# An antibody Fv against the molybdopterin synthase sulfur carrier subunit

The starting design was an antibody Fv seated against a helical face of the molybdopterin synthase sulfur carrier subunit from Anaerolineae. Every structure and every shift in binding described here was computed, not measured.

Target: MKIKVTLYYHLKEKAGTGSLEIDVPEKATIKDLKGMLEARFPALRTHLDNIMILMDKKIVLDEDVLKENAEVAFLTPVGGG

Starting Fv: VH: QVQLVQSGAEVKKPGSSVKVSCKASGGTFSNVIVSWVRQAPGQGLEWMGGIFPPYGVTNYAQKFQGRVTITADESTSTAYMELSSLRSEDTAVYYCARYDRDSPIKVIDVWGQGTTVTVSS VL: QSVLTQPPSVSEAPRQRVTISCSGSSSNIGSYDVNWYQQLPGKAPKLLIYYNDERPSGVSDRFSGSKSGTSASLAISGLQSEDEADYYCAAIDDSLNADVFGGGTQLTVL

Here is the predicted structure of the unmutated complex.
């Protein structure tokens, strides 16, 4: 299933892109998505913990399952106040 | 405790391909990042690329883009690195290595024993 | 040539102290933590120092790391013959979107 990922501010800079689409298997979680992003963008390796994540504009946690065609936003990292 | 066990040494001709395997013992690949790093004789360590095994998401160093393919089978806790169009300068020891995403310390900390690949003309 | 520069070799007498430098840039050491690996002759690399100055369990406190600006240093005190090895610094480089290793430093204990 396809999901759209948006990376903001310092995450966008470290990844070199602010937006991408990713195909994920059924029942993949936010935690799994973070693993995919860490593999693809090593610069994010330590920057995806303790940040706000929205799926379809609702706050989500690592355990939450991704939905088909979901829009997942990774917002301001540590210190973004 | 976790060990990475790699396939045996290989002798290859220029223009051919090699595929090296890396199997976890005493652990799994369910939540790790696996890297491949090579070392030519008398030279330093060179990162080739990495993979998130559960979903096969990869990143390759630009030098190897187009010649390297990294794959994994999470169910057997085995990763693979295939290098094509081999040349003599590809003669090296090839290492797999990993970091554990469940650890607060996201640093490559476990290495395989290495696989010697010799490309002879 | 690596984007992380190390001296090719260093040597020092037993029981003395040696430092190994690692010079990088704002895209690597200036922005990311430095790790150090020890590679004994004929062996795979082993994690020696992580996050600039932390030691894994089982690594002697004779090994210490530091970082300042875009440079890092590994110090080894009380040198022993078994410290003869190659030593590599490592960091993430965000321009290359990759892990990078220094060129390595061969330590000889005279």
């Amino acid at each position: 299933m396809k999901i759209k990922v948006t990376l903001y501010y310092h995450l966008k800079e470290k990844a070199g892109t602010g937006s991408l689409e990713i195909d994920v298997p059924e029942k993949a979680t936010i935690k799994d998505l973070k693993g995919m992003l860490e593999a693809r963008f090593p610069a994010l390796r330590t920057h995806l913990d303790n940040i706000m994540i929205l799926m379809d504009k609702k706050i989500v946690l690592d355990e939450d399952v991704l939905k088909e065609n979901a829009e997942v936003a990774f917002l301001t990292p540590v210190g973004g106040g | 405790q976790v060990q990475l066990v790699q396939s045996g040494a290989e002798v290859k001709k220029p223009g051919s391909s090699v595929k090296v395997s890396c199997k976890a013992s005493g652990g799994t690949f369910s939540n790790v990042i696996v890297s491949w790093v090579r070392q030519a004789p008398g030279q330093g360590l060179e990162w080739m690329g990495g993979i998130f095994p559960p979903y096969g998401v990869t990143n390759y160093a630009q030098k190897f883009q187009g010649r390297v393919t990294i794959t994994a089978d999470e169910s057997t806790s085995t990763a693979y690195m295939e290098l094509s169009s081999l040349r003599s300068e590809d003669t090296a020891v090839y290492y797999c290595a990993r970091y554990d995403r469940d650890s607060p310390i996201k640093v490559i900390d476990v290495w395989g024993q290495g696989t010697t690949v010799t490309v002879s003309s | 040539q690596s984007v992380l520069t190390q001296p090719p070799s260093v040597s020092e007498a037993p029981r003395q102290r040696v430092t190994i430098s690692c010079s990088g840039s704002s895209s690597n050491i200036g922005s990311y933590d430095v790790n150090w690996y020890q590679q004994l002759p004929g062996k795979a690399p082993k994690l020696l120092i992580y996050y600039n100055d932390e030691r894994p369990s089982g690594v002697s406190d004779r090994f210490s790391g530091s970082k300042s600006g875009t440079s890092a240093s590994l110090a080894i005190s009380g040198l022993q013959s078994e410290d003869e090895a190659d030593y590599y610094c490592a960091a993430i480089d965000d321009s290359l979107n990759a892990d990078v290793f220094g060129g390595g430093t061969q330590l000889t204990v005279l």

Binder residues carry H: or L: for the heavy or light chain, and unprefixed residues belong to the target. Numbering runs sequentially along each chain, without an antibody scheme.

CDR-H2 laid H:Phe52, H:Tyr55 and H:Val57 around Met36. CDR-H3 handled much of the charge, pairing H:Arg101 with Glu38, H:Asp102 with Lys31, and H:Lys106 with Glu38 and Asp49. The light chain covered Pro42 and Ala43 and reached Lys14, Arg40 and Arg45. Each mutant was made from the best design so far, the incumbent, and judged against it.

## The charged patch around Glu38, Arg45 and Asp49

The first mutant combined H:K106A with L:Y32T. The lysine had lain against Arg45 while making its salt bridges, and the tyrosine had hydrogen-bonded to Lys14 and rested on Ala43. The pair was predicted to diminish binding. Alanine only grazed Thr46, and threonine Lys14. Lost charge pairing was a plausible cause, though the two changes could not be separated.

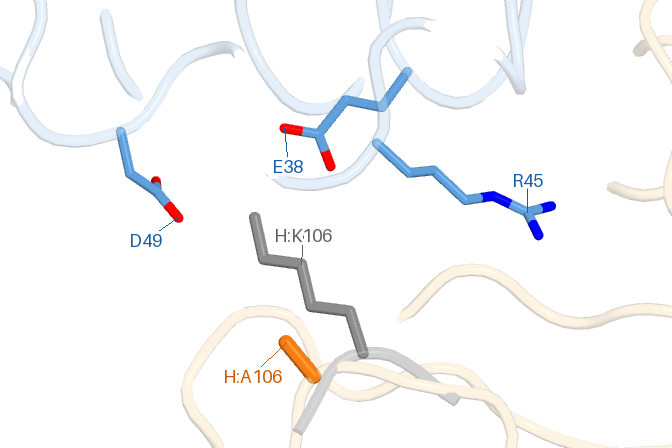
H:K106A beside Glu38, Arg45 and Asp49, with the old side chain gray, the new one orange and target residues blue. Here and below, any dashes link polar atoms that lie close in one sampled model; the text follows the consensus of the predictions, so the two can differ.

H:K106R revisited that bridging lysine, together with L:D99E at an aspartate paired with Arg45. This mutant was predicted to boost binding and became the incumbent. Both positions kept their salt bridges, and the arginine added hydrogen bonding to the Arg45 backbone and packing on Thr46, although L:Tyr32 lost its bond to Lys14. The broad guanidinium group may have suited this loop, but neither change was tested alone.

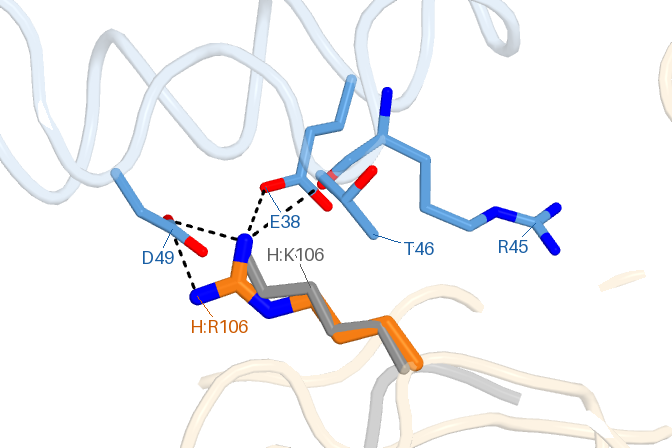
H:K106R with Glu38, Arg45, Thr46 and Asp49.

L:E99A then removed the new glutamate's carboxylate from beside Arg45. Predicted binding stayed about level, and the glutamate was retained. Alanine made no lasting contact, so this salt bridge seemed to contribute little, perhaps because its attraction scarcely repaid the cost of desolvating the charges.

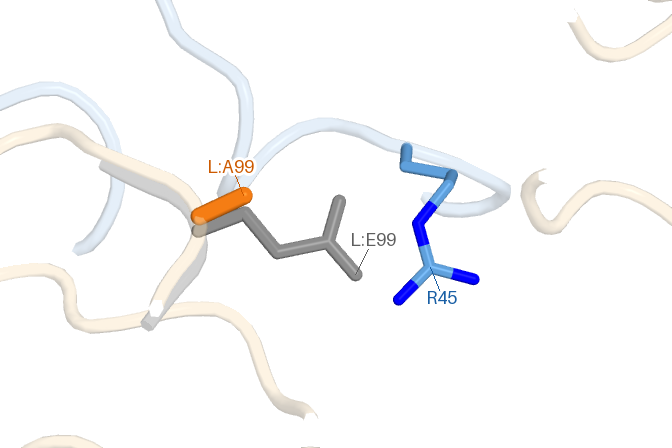
L:E99A next to Arg45.

H:N59W and H:R106Y put aromatic rings in place of an asparagine resting on Arg40 and the arginine spanning Glu38 and Asp49. Together they were predicted to diminish binding severely. The complex could not be modelled reliably, leaving no new contacts to interpret. Either lost charge or added bulk could have been responsible.

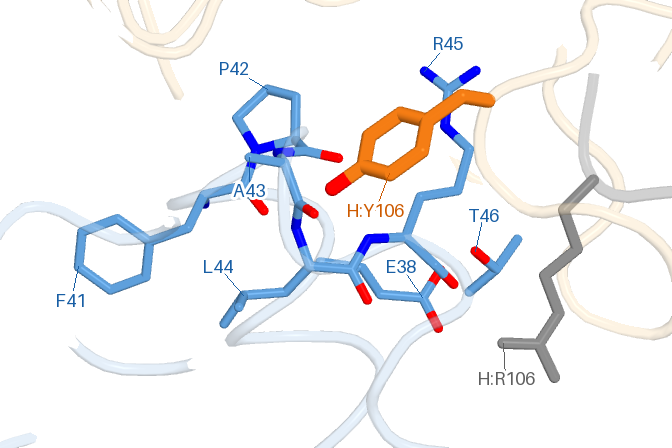
H:R106Y laid onto the earlier design's pose, near Glu38 and the stretch from Phe41 to Thr46.

H:Y99K replaced a tyrosine that hydrogen-bonded to Glu38 and Arg45 and lay against the latter. The prediction was for sharply diminished binding. Lysine did form a salt bridge with Glu38, but Arg45 changed partners, losing its packing with H:Arg106 and trading L:Glu99 for L:Asp33. Probably the ring had helped seat Arg45, whereas a nearby positive charge unsettled it.

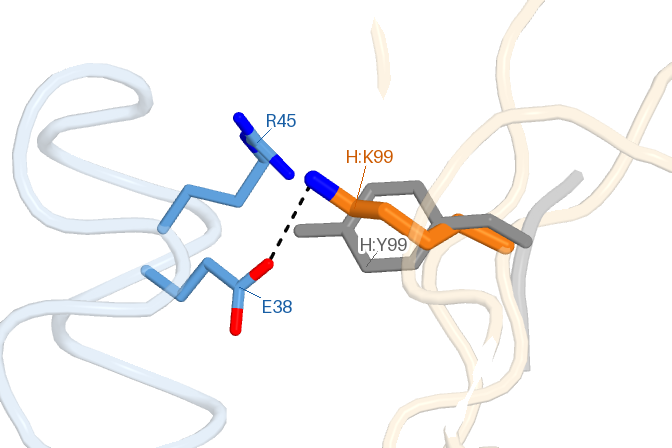
H:Y99K with Glu38 and Arg45.

## CDR-L1 and the neighbouring CDR-H3 loop

L:S31L altered a serine that only brushed Lys14. It was predicted to diminish binding greatly. Leucine found no consistent partner on the target, and the contacts did not explain so large an effect.

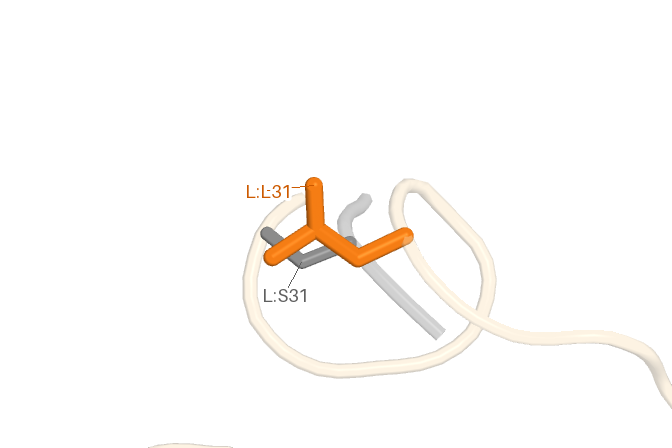
L:S31L, with no target residue close enough to be drawn.

Next came H:V107Y, at a valine just within reach of Arg45, with L:Y32Q, at the tyrosine now leaning on Lys14 and Ala43. Computed binding hardly moved, and the incumbent stayed. The new tyrosine remained peripheral, while glutamine hydrogen-bonded to His47 and the Ala43 backbone. Lys14 gained light-chain partners, but H:Arg106 lost a bond to the Arg45 backbone. Gains and losses may simply have cancelled.

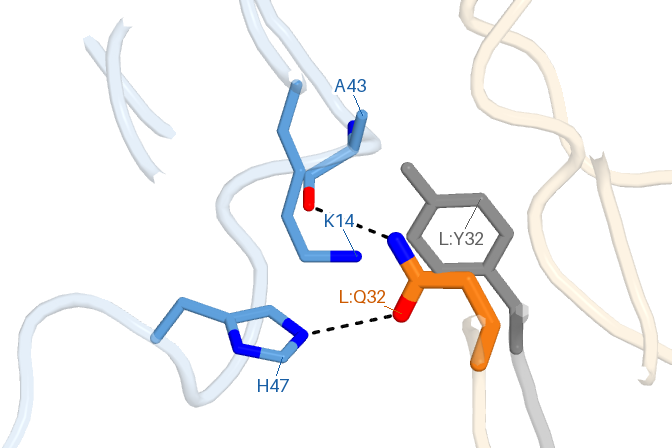
L:Y32Q among Lys14, Ala43 and His47.

H:I105L changed a residue with no settled target contact, while H:R106S shortened the arginine that engaged Glu38, Arg45, Thr46 and Asp49. The combination was predicted to diminish binding steeply. No trustworthy pose emerged. Loss of the arginine was the natural suspect, although the leucine could also have altered the loop.

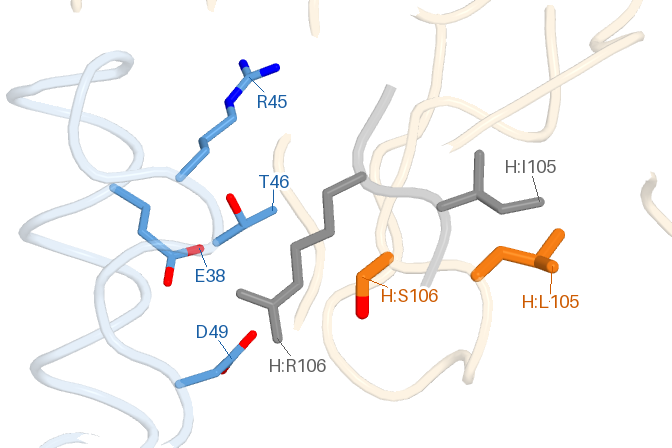
H:R106S and H:I105L with Glu38, Arg45, Thr46 and Asp49.

## CDR-H2 and the surface around Met36

H:V57L lengthened a valine nestled against Met36, Ala39 and Arg40. This change was predicted to diminish binding. Leucine still met Met36 and Arg40 but gave up Ala39, suggesting that the compact, beta-branched valine fitted the helix surface more closely.

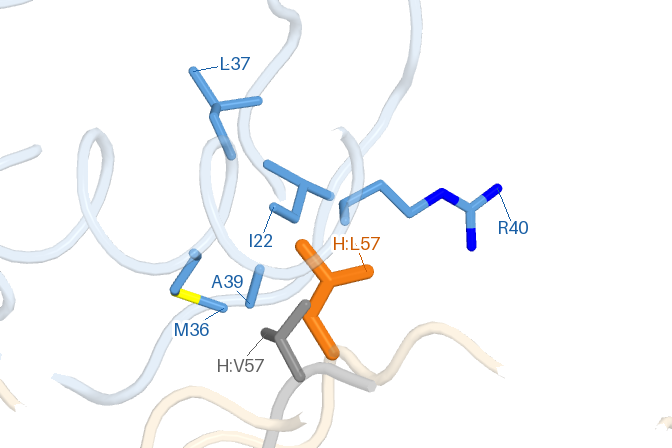
H:V57L with Ile22, Met36, Leu37, Ala39 and Arg40.

H:Y55F took the hydroxyl off a tyrosine that hydrogen-bonded to Asp32 and packed against Pro25, Ala28, Asp32 and Met36. A boost in binding was predicted, and the change was carried forward. Phenylalanine lost the hydrogen bond but kept the packing and extended it to Val24 and Leu33. This largely nonpolar patch apparently preferred a ring that could settle in without burying a polar group.

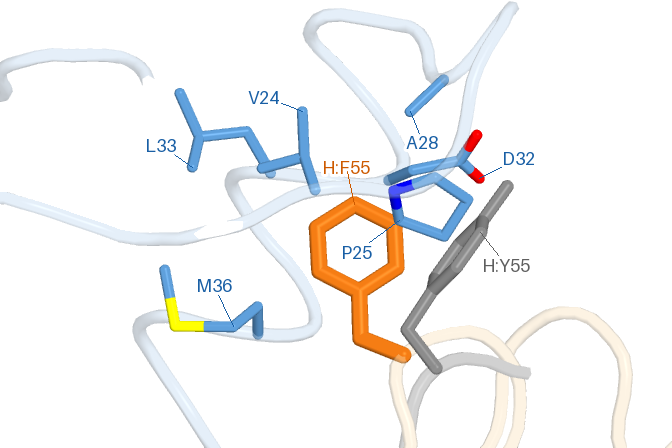
H:Y55F with Val24, Pro25, Ala28, Asp32, Leu33 and Met36.

## Polar contacts at Asp49, Asp32 and Arg40

H:R106E reversed the charge of the arginine paired with Glu38 and Asp49. It was predicted to diminish binding by a wide margin. The glutamate sat close to Asp49, and H:Tyr99 lost its hydrogen bonds to Glu38 and Arg45. Repulsion had probably replaced attraction, a reading consistent with the earlier mutants that lacked a positive charge here.

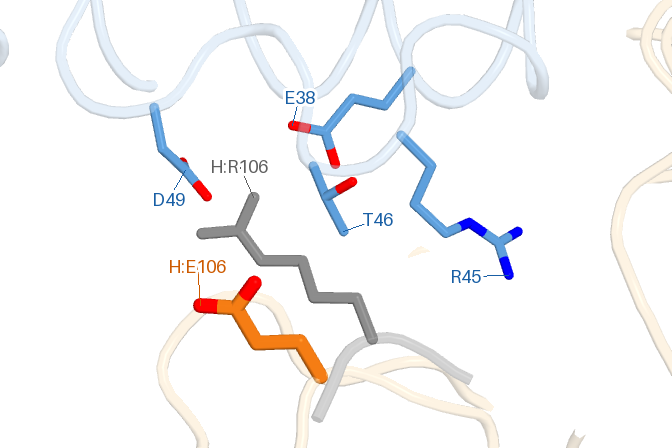
H:R106E with Glu38, Arg45, Thr46 and Asp49.

In CDR-H1, H:N31Q added a methylene to an asparagine that had only skimmed Lys31. The mutant was predicted to boost binding and took over as incumbent. Glutamine lay against Lys31 and hydrogen-bonded to Asp32, presumably thanks to its longer reach. That seemed to outweigh the loss of H:Tyr99's hydrogen bonds and of H:Arg106's packing on Arg45.

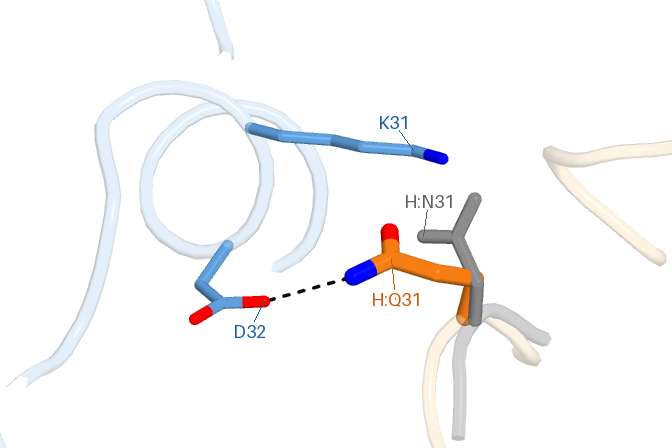
H:N31Q beside Lys31 and Asp32.

L:N97E replaced an asparagine hydrogen-bonded to the Arg40 backbone. Binding was predicted to diminish. Glutamate lost that bond and made only glancing contact with Pro42. If the amide had been donating to a backbone carbonyl, a carboxylate could not have done the same job.

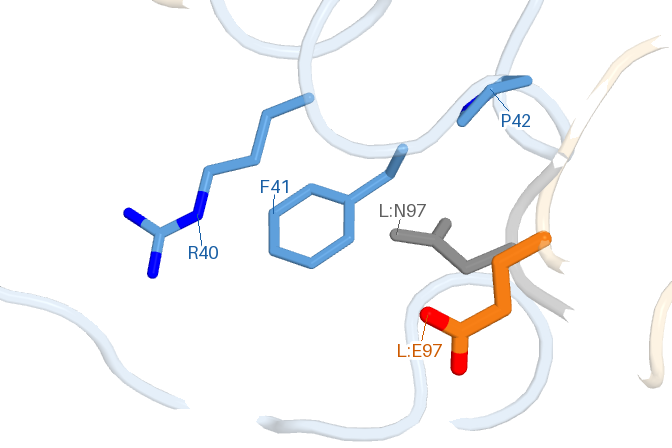
L:N97E near Arg40, Phe41 and Pro42.

## Along the helix from Lys31 to Arg40

H:F52L exchanged the ring lying over Asp32, Gly35 and Met36, and L:N97S shortened the asparagine bonded to Arg40. These changes were predicted to diminish binding strongly. Leucine no longer reached Asp32, H:Phe55 slipped off Ala28, and serine lost the backbone bond. A flat ring may cover the helix especially well where glycine leaves it exposed, but its share of the loss was not isolated.

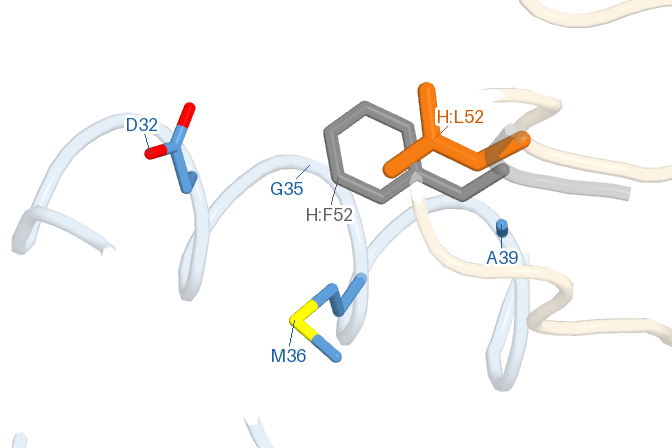
H:F52L with Asp32, Gly35, Met36 and Ala39.

H:I33V trimmed an isoleucine touching Glu38, Ala39 and Arg45, while H:D102G removed the aspartate paired with Lys31. The prediction was diminished binding. Valine kept only Ala39 and glycine held no stable contact. Reduced packing, the missing salt bridge or a looser CDR-H3 could each have contributed, despite contacts regained elsewhere.

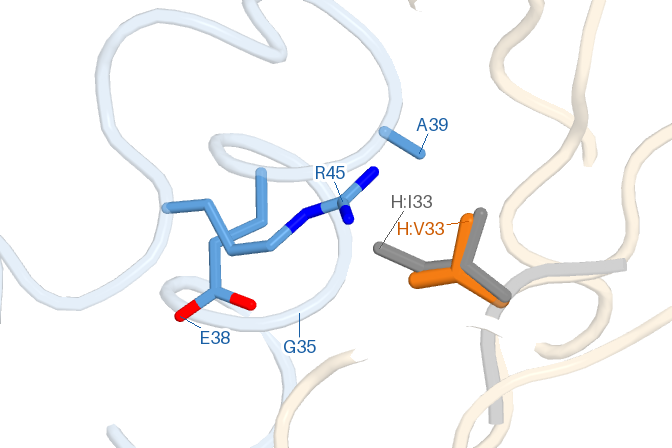
H:I33V with Gly35, Glu38, Ala39 and Arg45.

## The interface as a whole

The best design carried H:N31Q, H:Y55F, H:K106R and L:D99E. Together these conservative changes were predicted to boost binding greatly over the start, and the interface was modelled with confidence.

Final Fv: VH: QVQLVQSGAEVKKPGSSVKVSCKASGGTFSQVIVSWVRQAPGQGLEWMGGIFPPFGVTNYAQKFQGRVTITADESTSTAYMELSSLRSEDTAVYYCARYDRDSPIRVIDVWGQGTTVTVSS VL: QSVLTQPPSVSEAPRQRVTISCSGSSSNIGSYDVNWYQQLPGKAPKLLIYYNDERPSGVSDRFSGSKSGTSASLAISGLQSEDEADYYCAAIDDSLNAEVFGGGTQLTVL

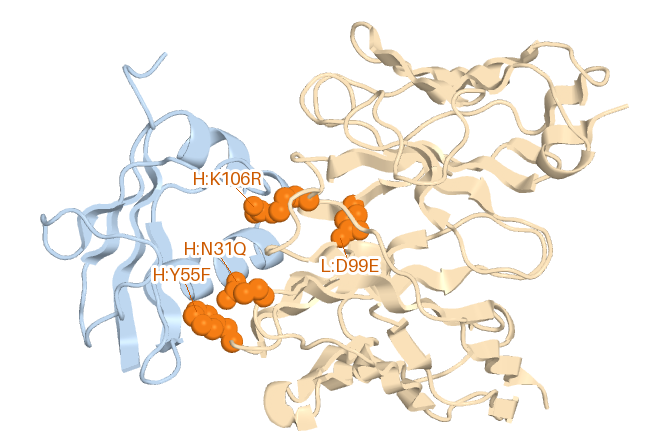
The final complex, with the target pale blue, the binder pale orange and side chains that differ from the start as orange spheres.

The predictions favored close nonpolar packing around Met36, with phenylalanine over tyrosine at H:55 and valine over leucine at H:57. They favored a long positive side chain at H:106 facing Asp49, arginine in the best design, and tyrosine at H:99 against Arg45. Neutral amides suited the flanks: glutamine at H:31 for Asp32, and asparagine at L:97 for the Arg40 backbone. Support for keeping H:Phe52, H:Ile33 and H:Asp102 came only from paired changes, and H:Arg101 held Glu38 in the final design without ever being varied. L:99 tolerated losing its charge.

The things to avoid, by these predictions, were an acidic residue at H:106 and probably a neutral one too, lysine at H:99, glutamate at L:97 and leucine in place of L:Ser31.